User: How does a nanobody grip a helical surface where greasy side chains lie right beside charged ones? The target is a tetratricopeptide repeat protein from Bacteroidota.

Target: MNTPPTRLQQLLAFYDADPNDAFTIYALATEYRAQEPEKAWGYYEKLLAEHPDYVGTYYHAGKLLEQFDKKNEAEKVYRTGLVVARKAGQQHAASELMQALNACLGLDYEDD

Starting nanobody: QVQLQESGGGLVQAGGSLRLSCAVSGSWDLVYRMGWYRQAPGKQREFVASINSDGRAGYRDSVKGRFTISRDNAKNTVYLQMNSLKPEDTAVYYCNALVPNASNPDDFDFYWGQGTQVTVSS

Co-folded model of the target and the binder:
Amino acid sequence: MNTPPTRLQQLLAFYDADPNDAFTIYALATEYRAQEPEKAWGYYEKLLAEHPDYVGTYYHAGKLLEQFDKKNEAEKVYRTGLVVARKAGQQHAASELMQALNACLGLDYEDD
Amino acid sequence: QVQLQESGGGLVQAGGSLRLSCAVSGSWDLVYRMGWYRQAPGKQREFVASINSDGRAGYRDSVKGRFTISRDNAKNTVYLQMNSLKPEDTAVYYCNALVPNASNPDDFDFYWGQGTQVTVSS
Repeated sequence: MNTPPTRLQQLLAFYDADPNDAFTIYALATEYRAQEPEKAWGYYEKLLAEHPDYVGTYYHAGKLLEQFDKKNEAEKVYRTGLVVARKAGQQHAASELMQALNACLGLDYEDD
Repeated sequence: QVQLQESGGGLVQAGGSLRLSCAVSGSWDLVYRMGWYRQAPGKQREFVASINSDGRAGYRDSVKGRFTISRDNAKNTVYLQMNSLKPEDTAVYYCNALVPNASNPDDFDFYWGQGTQVTVSS
């Protein structure tokens, strides 16, 4: 009928036309994150493999791995994200990743 | 915010060409990806083409090689050059913009124009 496409349908169309666009992959992961976390993980995994310099991936990928009870893998993702964020000069992202890493490891951040 | 205004539609014989324009008012620099969709009577609106801020384009398979999307950053305008038009290309064509939210990097918005009619006669 004459109903406009949903946000997800619009993103899927952009993705089908340009599957290597990092922002579109990230946006799809965001759309799936709350209700279909396994699908969201598939898009984060693609970002980690094909766009390792896309800083936004690491925090959310790490948090999702913790939801899957994969803390060792989450730790590795957070540590990699810290290196990438610092190399890109993104200090706010690096601070968020450091806090997430410390929380994942069970460390209180009182001494630093 | 952005507002989108399509133009350039009309009646054309099969095999002909048209160039659609989408003028963007407002925050052009925030637009990440522009696209064209179309809707034929009784059908759902479907993707046609997109172009990102770096100029990388993508197309629906049925228009590849016939349609070209481009952008002019000096005029805040995106174009759809439609060549070798067929009757099945008849539709209302809508311009669409994806704008990441500057205040919430996990969010984004889509904006739509009002549409422009393209009619291809046999």

Advisor: It has to cover the hydrocarbon while leaving the charges paired or in water. Every structure and outcome here is a computed prediction, with nothing measured in a lab. Numbering runs sequentially along each chain, not by an antibody scheme.

User: Can you tell me whether Phe108Arg improves or worsens binding?

Advisor: It worsens predicted binding greatly. Phe108, in the binder's CDR3 loop, lies against target Arg7, Leu11, Phe23, Ala27 and Glu31. The mutant cannot be placed reliably, probably because a positive charge suits neither the hydrophobic patch nor Arg7.

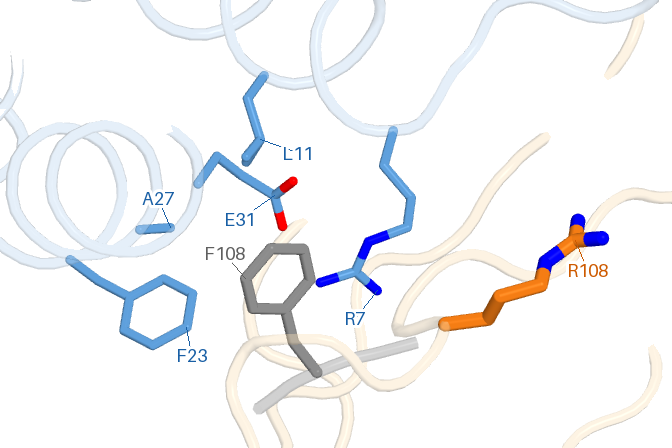
Phe108Arg overlaid on the earlier pose, old side chain gray and new orange, with target Arg7, Leu11, Phe23, Ala27 and Glu31 blue. Only one of the repeated predictions is pictured each time, with dashes for its possible hydrogen bonds; the description keeps to bonds found in a majority of the models.

User: Could Tyr32Trp weaken the interaction?

Advisor: Unlikely; it is predicted to strengthen it, and this mutant becomes the incumbent, the design that further mutations build on. Either CDR1 residue hydrogen-bonds to target Asp21 and touches Phe23. The contact partners are unchanged, but the broader indole may cover them better.

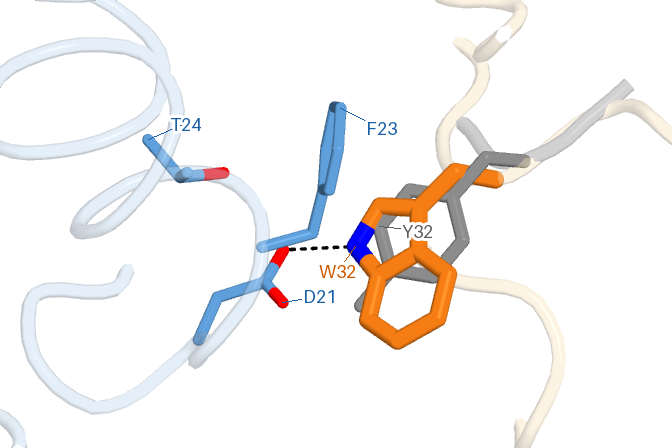
Tyr32Trp beside target Asp21, Phe23 and Thr24.

User: Is complex formation favoured or disfavoured by Leu98Met/Phe110Thr?

Advisor: Strongly disfavoured, in the prediction. In CDR3, Phe110 spans target Arg7, Gln10, Leu11 and Phe14, whereas threonine reaches only Gln10. Binder residue 98 shifts from target Phe23 toward Gln10 and Leu11. Losing the ring plausibly hurts, though the two effects cannot be separated.

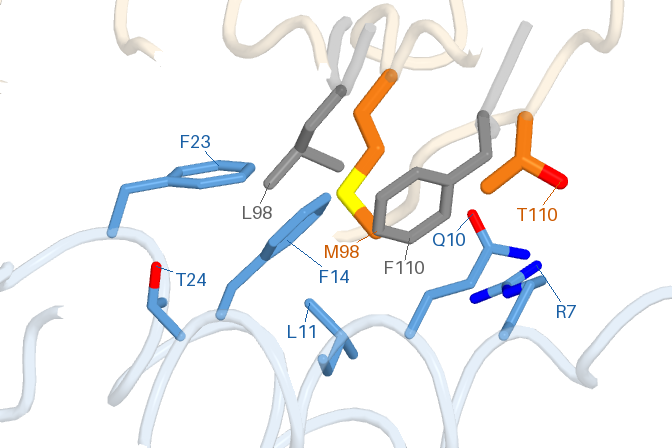
Leu98Met/Phe110Thr with target Arg7, Gln10, Leu11, Phe14 and Phe23.

User: I'm thinking about Pro105Arg/Phe108Arg. Worth it?

Advisor: Probably not; predicted binding falls sharply, leaving no dependable pose. CDR3 gives up a proline resting on target Tyr26 along with the Phe108 ring, whose replacement by arginine is damaging even alone.

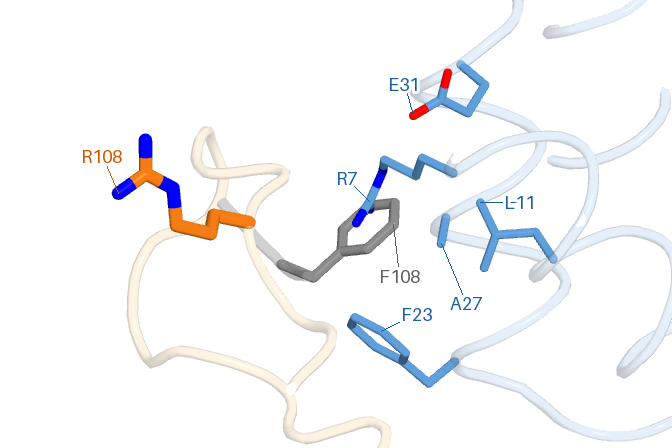
Phe108Arg among target Arg7, Leu11, Phe23, Ala27 and Glu31.

User: Is Gly58Phe an improvement or a regression over the incumbent?

Advisor: A large predicted regression. Gly58, in CDR2, just grazes target Ala17, and the mutant has no trustworthy placement. There may be no room for a ring, or the backbone may need glycine's flexibility.

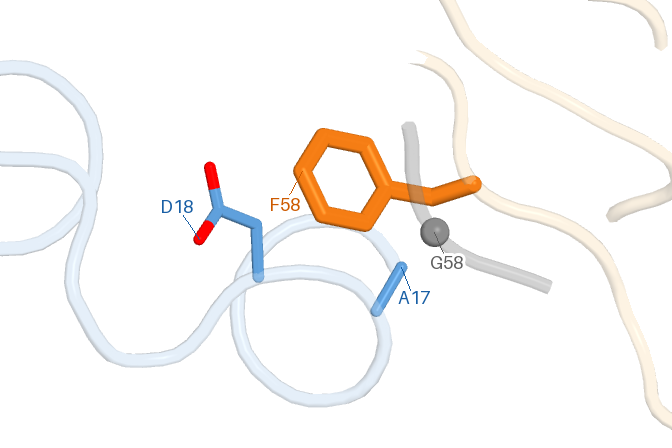
Gly58Phe near target Ala17 and Asp18.

User: Does Trp32Tyr/Asp109Ser improve or worsen binding?

Advisor: It worsens modelled binding. Tyrosine keeps the contacts with target Asp21 and Phe23 but undoes the earlier beneficial mutation. In CDR3, serine loses Asp109's glancing contact with target Arg7, at an unknown cost.

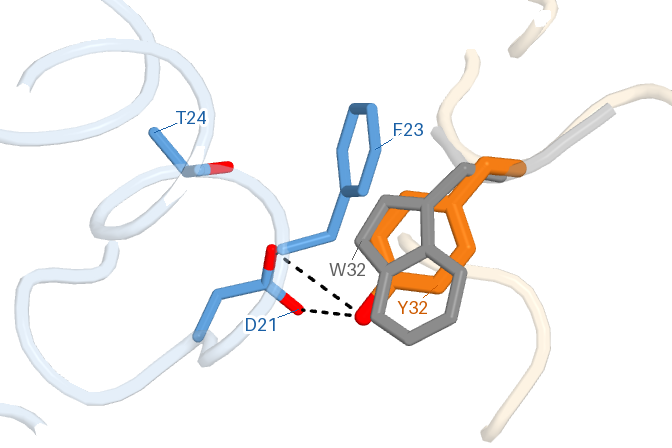
Trp32Tyr beside target Asp21, Phe23 and Thr24.

User: Could Ser53Asn/Pro100Phe weaken the interaction?

Advisor: Yes, it is expected to. Position 53, in CDR2, makes no lasting contact either way, and phenylalanine meets target Phe23 just as proline does. Binder Asn52 gains a hydrogen bond to target Asp21, while binder Phe108 leaves target Glu31. Removing the rigid proline may reshape CDR3, but neither mutation is isolated.

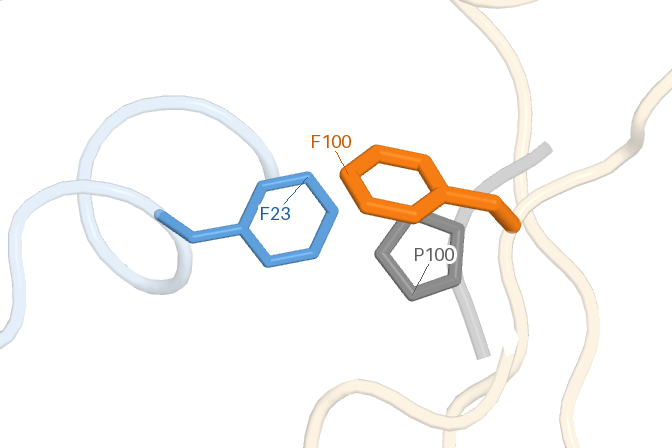
Pro100Phe beside target Phe23.

User: Is complex formation favoured or disfavoured by Tyr59His/Asp106Tyr?

Advisor: Favoured, by prediction, so both join Trp32 in the incumbent. In CDR3, Asp106 hydrogen-bonds to target Tyr26 and Thr30 and pairs with the target's Arg33. Tyrosine instead leans on target His60 and hydrogen-bonds to Glu96, an acid that aspartate would tend to repel. Binder Trp32 also trades target Asp21 for Tyr26, and binder Asn52 now bonds to Asp21. Position 59, in CDR2, only brushes target Ala17 either way, so Tyr106 looks the likelier contributor, though that is an inference.

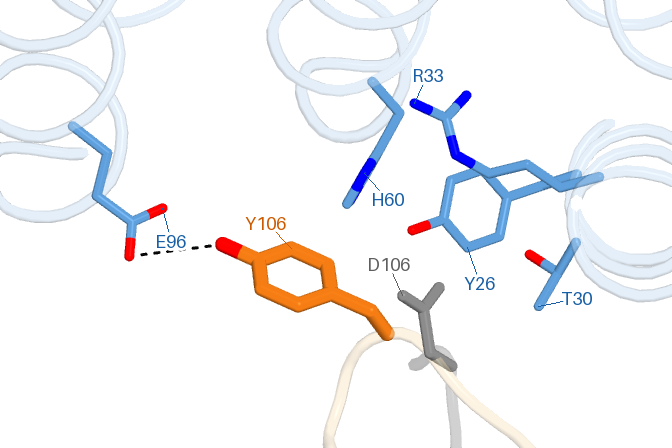
Asp106Tyr with target Tyr26, Thr30, Arg33, His60 and Glu96.

User: Would Pro100Arg be worth it?

Advisor: Probably not; a steep fall in binding is predicted. In this incumbent Pro100 has no persistent target contact. Arginine reaches target Phe23, but binder Trp32 loses target Tyr26 and binder Tyr37 loses target Phe14. Proline may matter for holding the loop's shape.

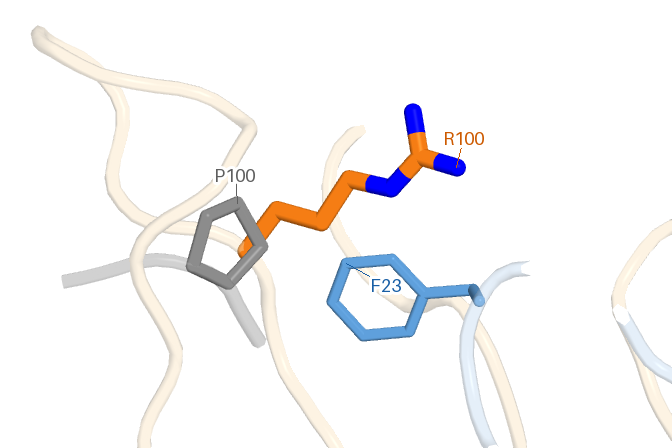
Pro100Arg beside target Phe23.

User: In terms of binding, is Leu98Gln/Pro100Arg an improvement or a regression?

Advisor: A severe predicted regression. Leu98 now sits against target Leu11, whereas glutamine lies on Phe14 and Phe23, bringing a polar amide to a greasy surface. Binder Arg100, harmful alone, again meets Phe23, so glutamine's share is unclear from this pair.

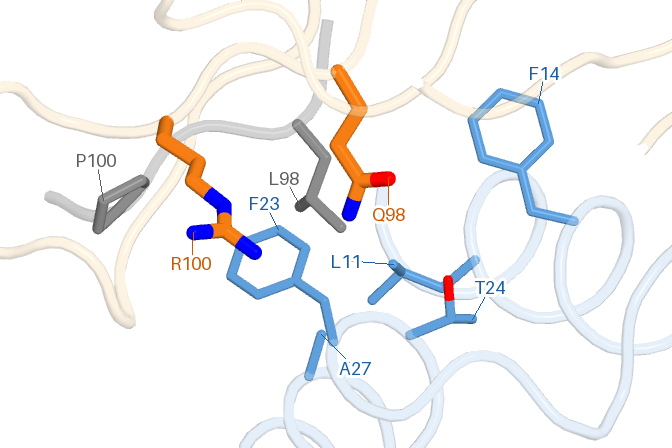
Leu98Gln/Pro100Arg with target Leu11, Phe14 and Phe23.

User: Can you tell me whether Trp32Tyr/Pro100Arg improves or worsens binding?

Advisor: It makes computed binding much worse. Tyrosine bonds to target Asp21 instead of reaching Tyr26, and the new arginine touches target Phe23. Binder Arg33 also loses its salt bridge to Asp21, which may add to the cost.

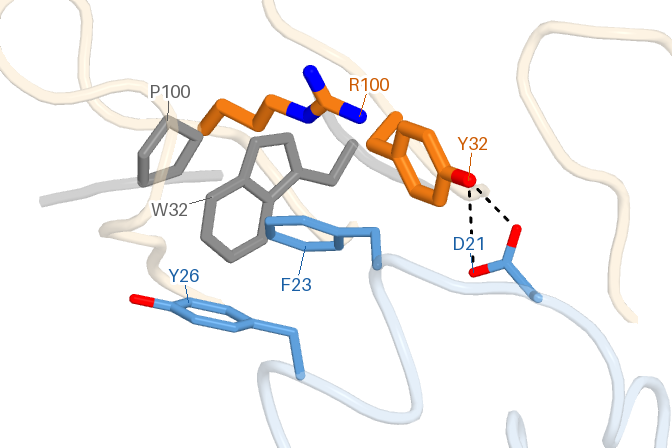
Trp32Tyr/Pro100Arg with target Asp21, Phe23 and Tyr26.

User: Could His59Tyr/Leu98Gln weaken the interaction?

Advisor: Yes, a major weakening is predicted, with no credible pose to inspect. His59 only skims target Ala17, while Leu98 makes a hydrophobic contact with target Leu11, so suspicion falls mainly on glutamine.

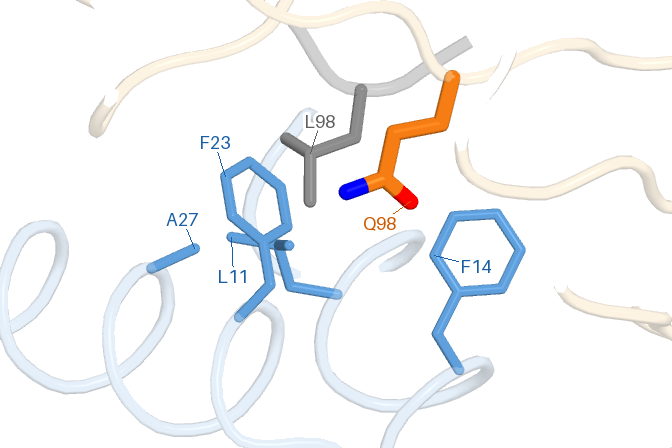
Leu98Gln with target Leu11, Phe14, Phe23 and Ala27.

User: Does Trp32Tyr/Leu98Gln favour or disfavour complex formation?

Advisor: It heavily disfavours the modelled complex. Tyrosine gives up target Tyr26 for Asp21, and glutamine makes only faint contact with target Leu11, Phe14 and Phe23. Binder Arg33 loses its salt bridge to target Asp18, suggesting a wider loosening.

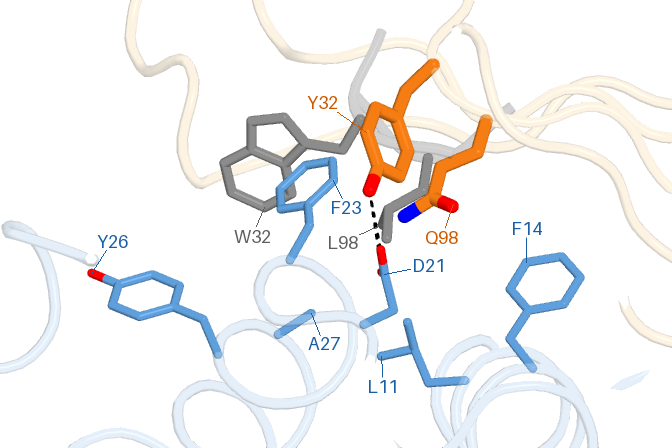
Trp32Tyr/Leu98Gln with target Leu11, Phe14, Asp21, Phe23 and Tyr26.

User: I'm considering Ser50Val. Worth it?

Advisor: Probably not; binding is predicted to drop a long way. Both CDR2 residues touch target Phe14, but with valine, binder Arg33 and Asn52 no longer nestle against target Asp18 and Asp21, respectively. A branched side chain may crowd its neighbours, even though it faces a hydrophobic ring.

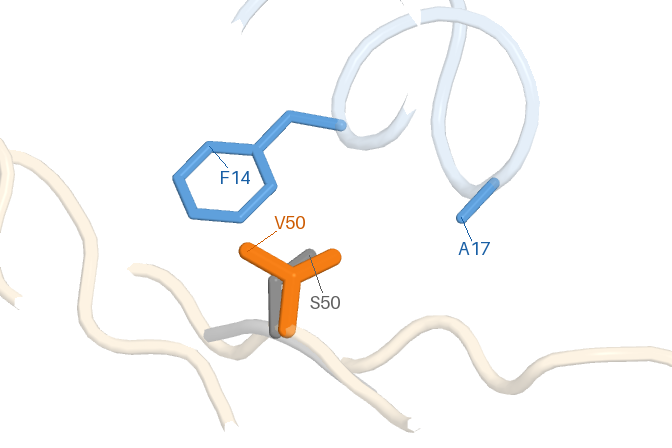
Ser50Val near target Phe14 and Ala17.

User: Is Leu98Gln alone an improvement or a regression?

Advisor: A large predicted regression. Without the leucine against target Leu11, no convincing complex emerges. This isolates glutamine as damaging, probably because burying its amide costs hydrogen bonds to water that this patch cannot replace.

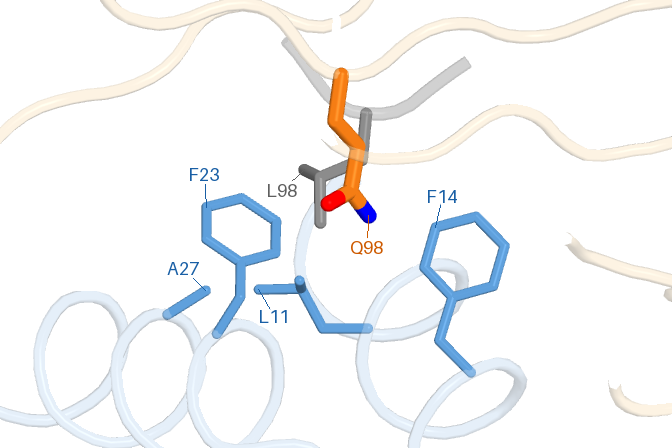
Leu98Gln among target Leu11, Phe14, Phe23 and Ala27.

User: Does Trp32Tyr alone improve or worsen binding?

Advisor: It sharply worsens predicted binding. Tryptophan spans target Phe23 and Tyr26, while tyrosine keeps Phe23 and bonds to Asp21. The regained hydrogen bond apparently cannot make up for the smaller aromatic surface.

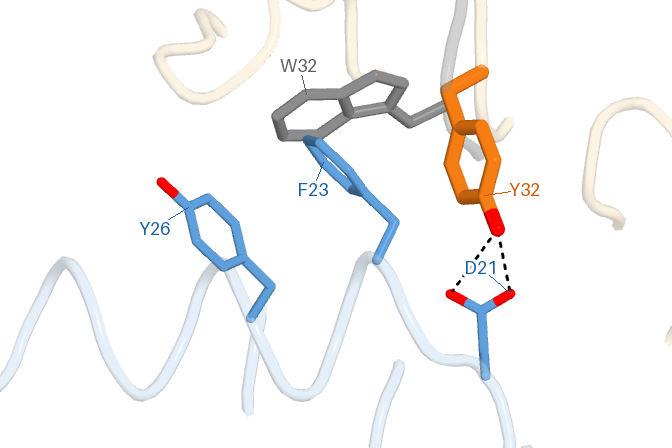
Trp32Tyr with target Asp21, Phe23 and Tyr26.

User: Could Asp109Phe weaken the interaction?

Advisor: Yes, weaker binding is expected. Aspartate has a marginal contact with target Arg7, and phenylalanine finds no stable partner. Binder Trp32 also loses target Tyr26. The acid may offer a loose attraction to Arg7, but the local contacts explain little.

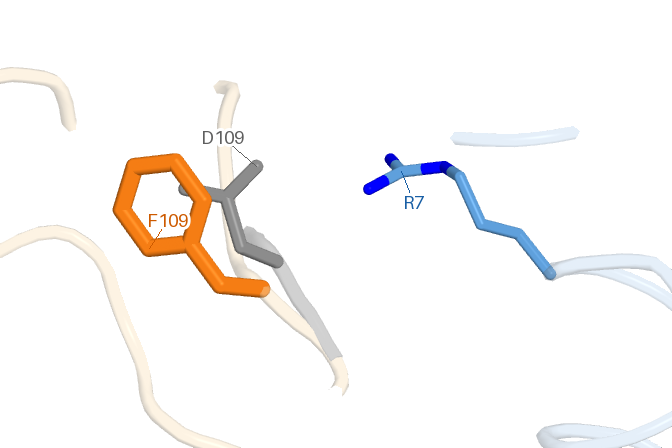
Asp109Phe near target Arg7.

User: Is complex formation favoured or disfavoured by His59Tyr/Pro100Arg?

Advisor: Strongly disfavoured, as modelled. Position 59 still grazes target Ala17, arginine meets target Phe23, and binder Trp32 slips off target Tyr26. This resembles Pro100Arg alone, so it says little about histidine.

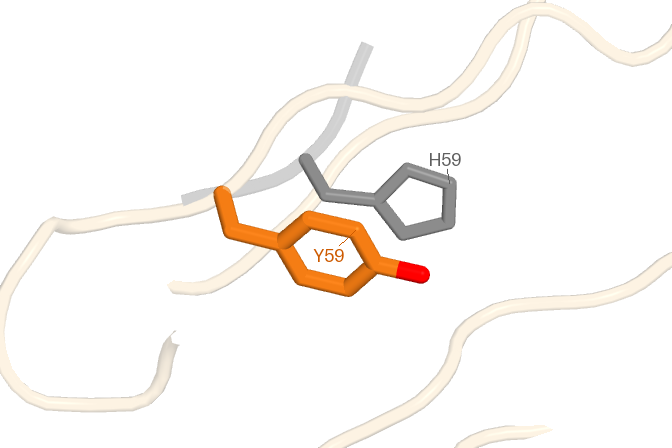
His59Tyr, with no target residue close enough to draw.

User: What about Trp32Tyr/Met34Val? Worth it?

Advisor: Probably not; a large loss of binding is predicted. Tyrosine again misses target Tyr26, and valine, also in CDR1, loses methionine's light touch on target Phe14. Trp32Tyr could account for the drop by itself.

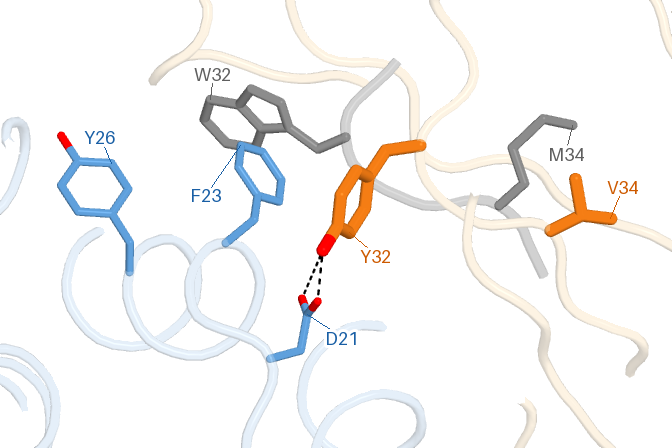
Trp32Tyr/Met34Val with target Asp21, Phe23 and Tyr26.

User: Which design comes out best overall?

Advisor: The Tyr32Trp/Tyr59His/Asp106Tyr mutant, which has a confidently modelled interface and is predicted to bind far better than the start.

Its sequence: QVQLQESGGGLVQAGGSLRLSCAVSGSWDLVWRMGWYRQAPGKQREFVASINSDGRAGHRDSVKGRFTISRDNAKNTVYLQMNSLKPEDTAVYYCNALVPNASNPYDFDFYWGQGTQVTVSS

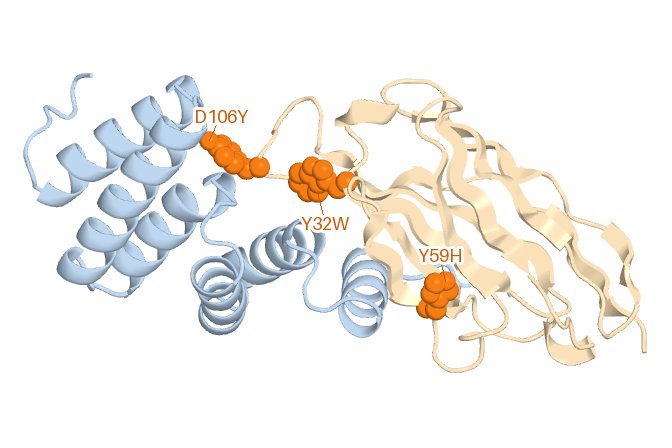
The final complex, target pale blue and binder pale orange, with Tyr32Trp/Tyr59His/Asp106Tyr as orange spheres.

User: So what does this target want from a binder?

Advisor: The predictions favour hydrophobic cover for target Leu11, Phe14 and Ala27, supplied by binder Leu98, Phe108 and Phe110, with framework Tyr37 and Phe47 alongside. They also favour a broad tryptophan at binder position 32, across target Phe23 and Tyr26. Binder Tyr106 reaches target His60 and Glu96, though its gain is seen only together with His59.

Around that core, the best design matches polar groups. Binder Arg33, Asn52 and Arg56 engage the target's Asp18 and Asp21 patch, and binder Asp107 pairs with target Arg7.

In the binder, the predictions argue against polar or charged replacements at 98 and 108, valine at 50, a bulky ring at 58 or 109, and giving up Pro100. Positions that hardly touch the target can still be costly to change.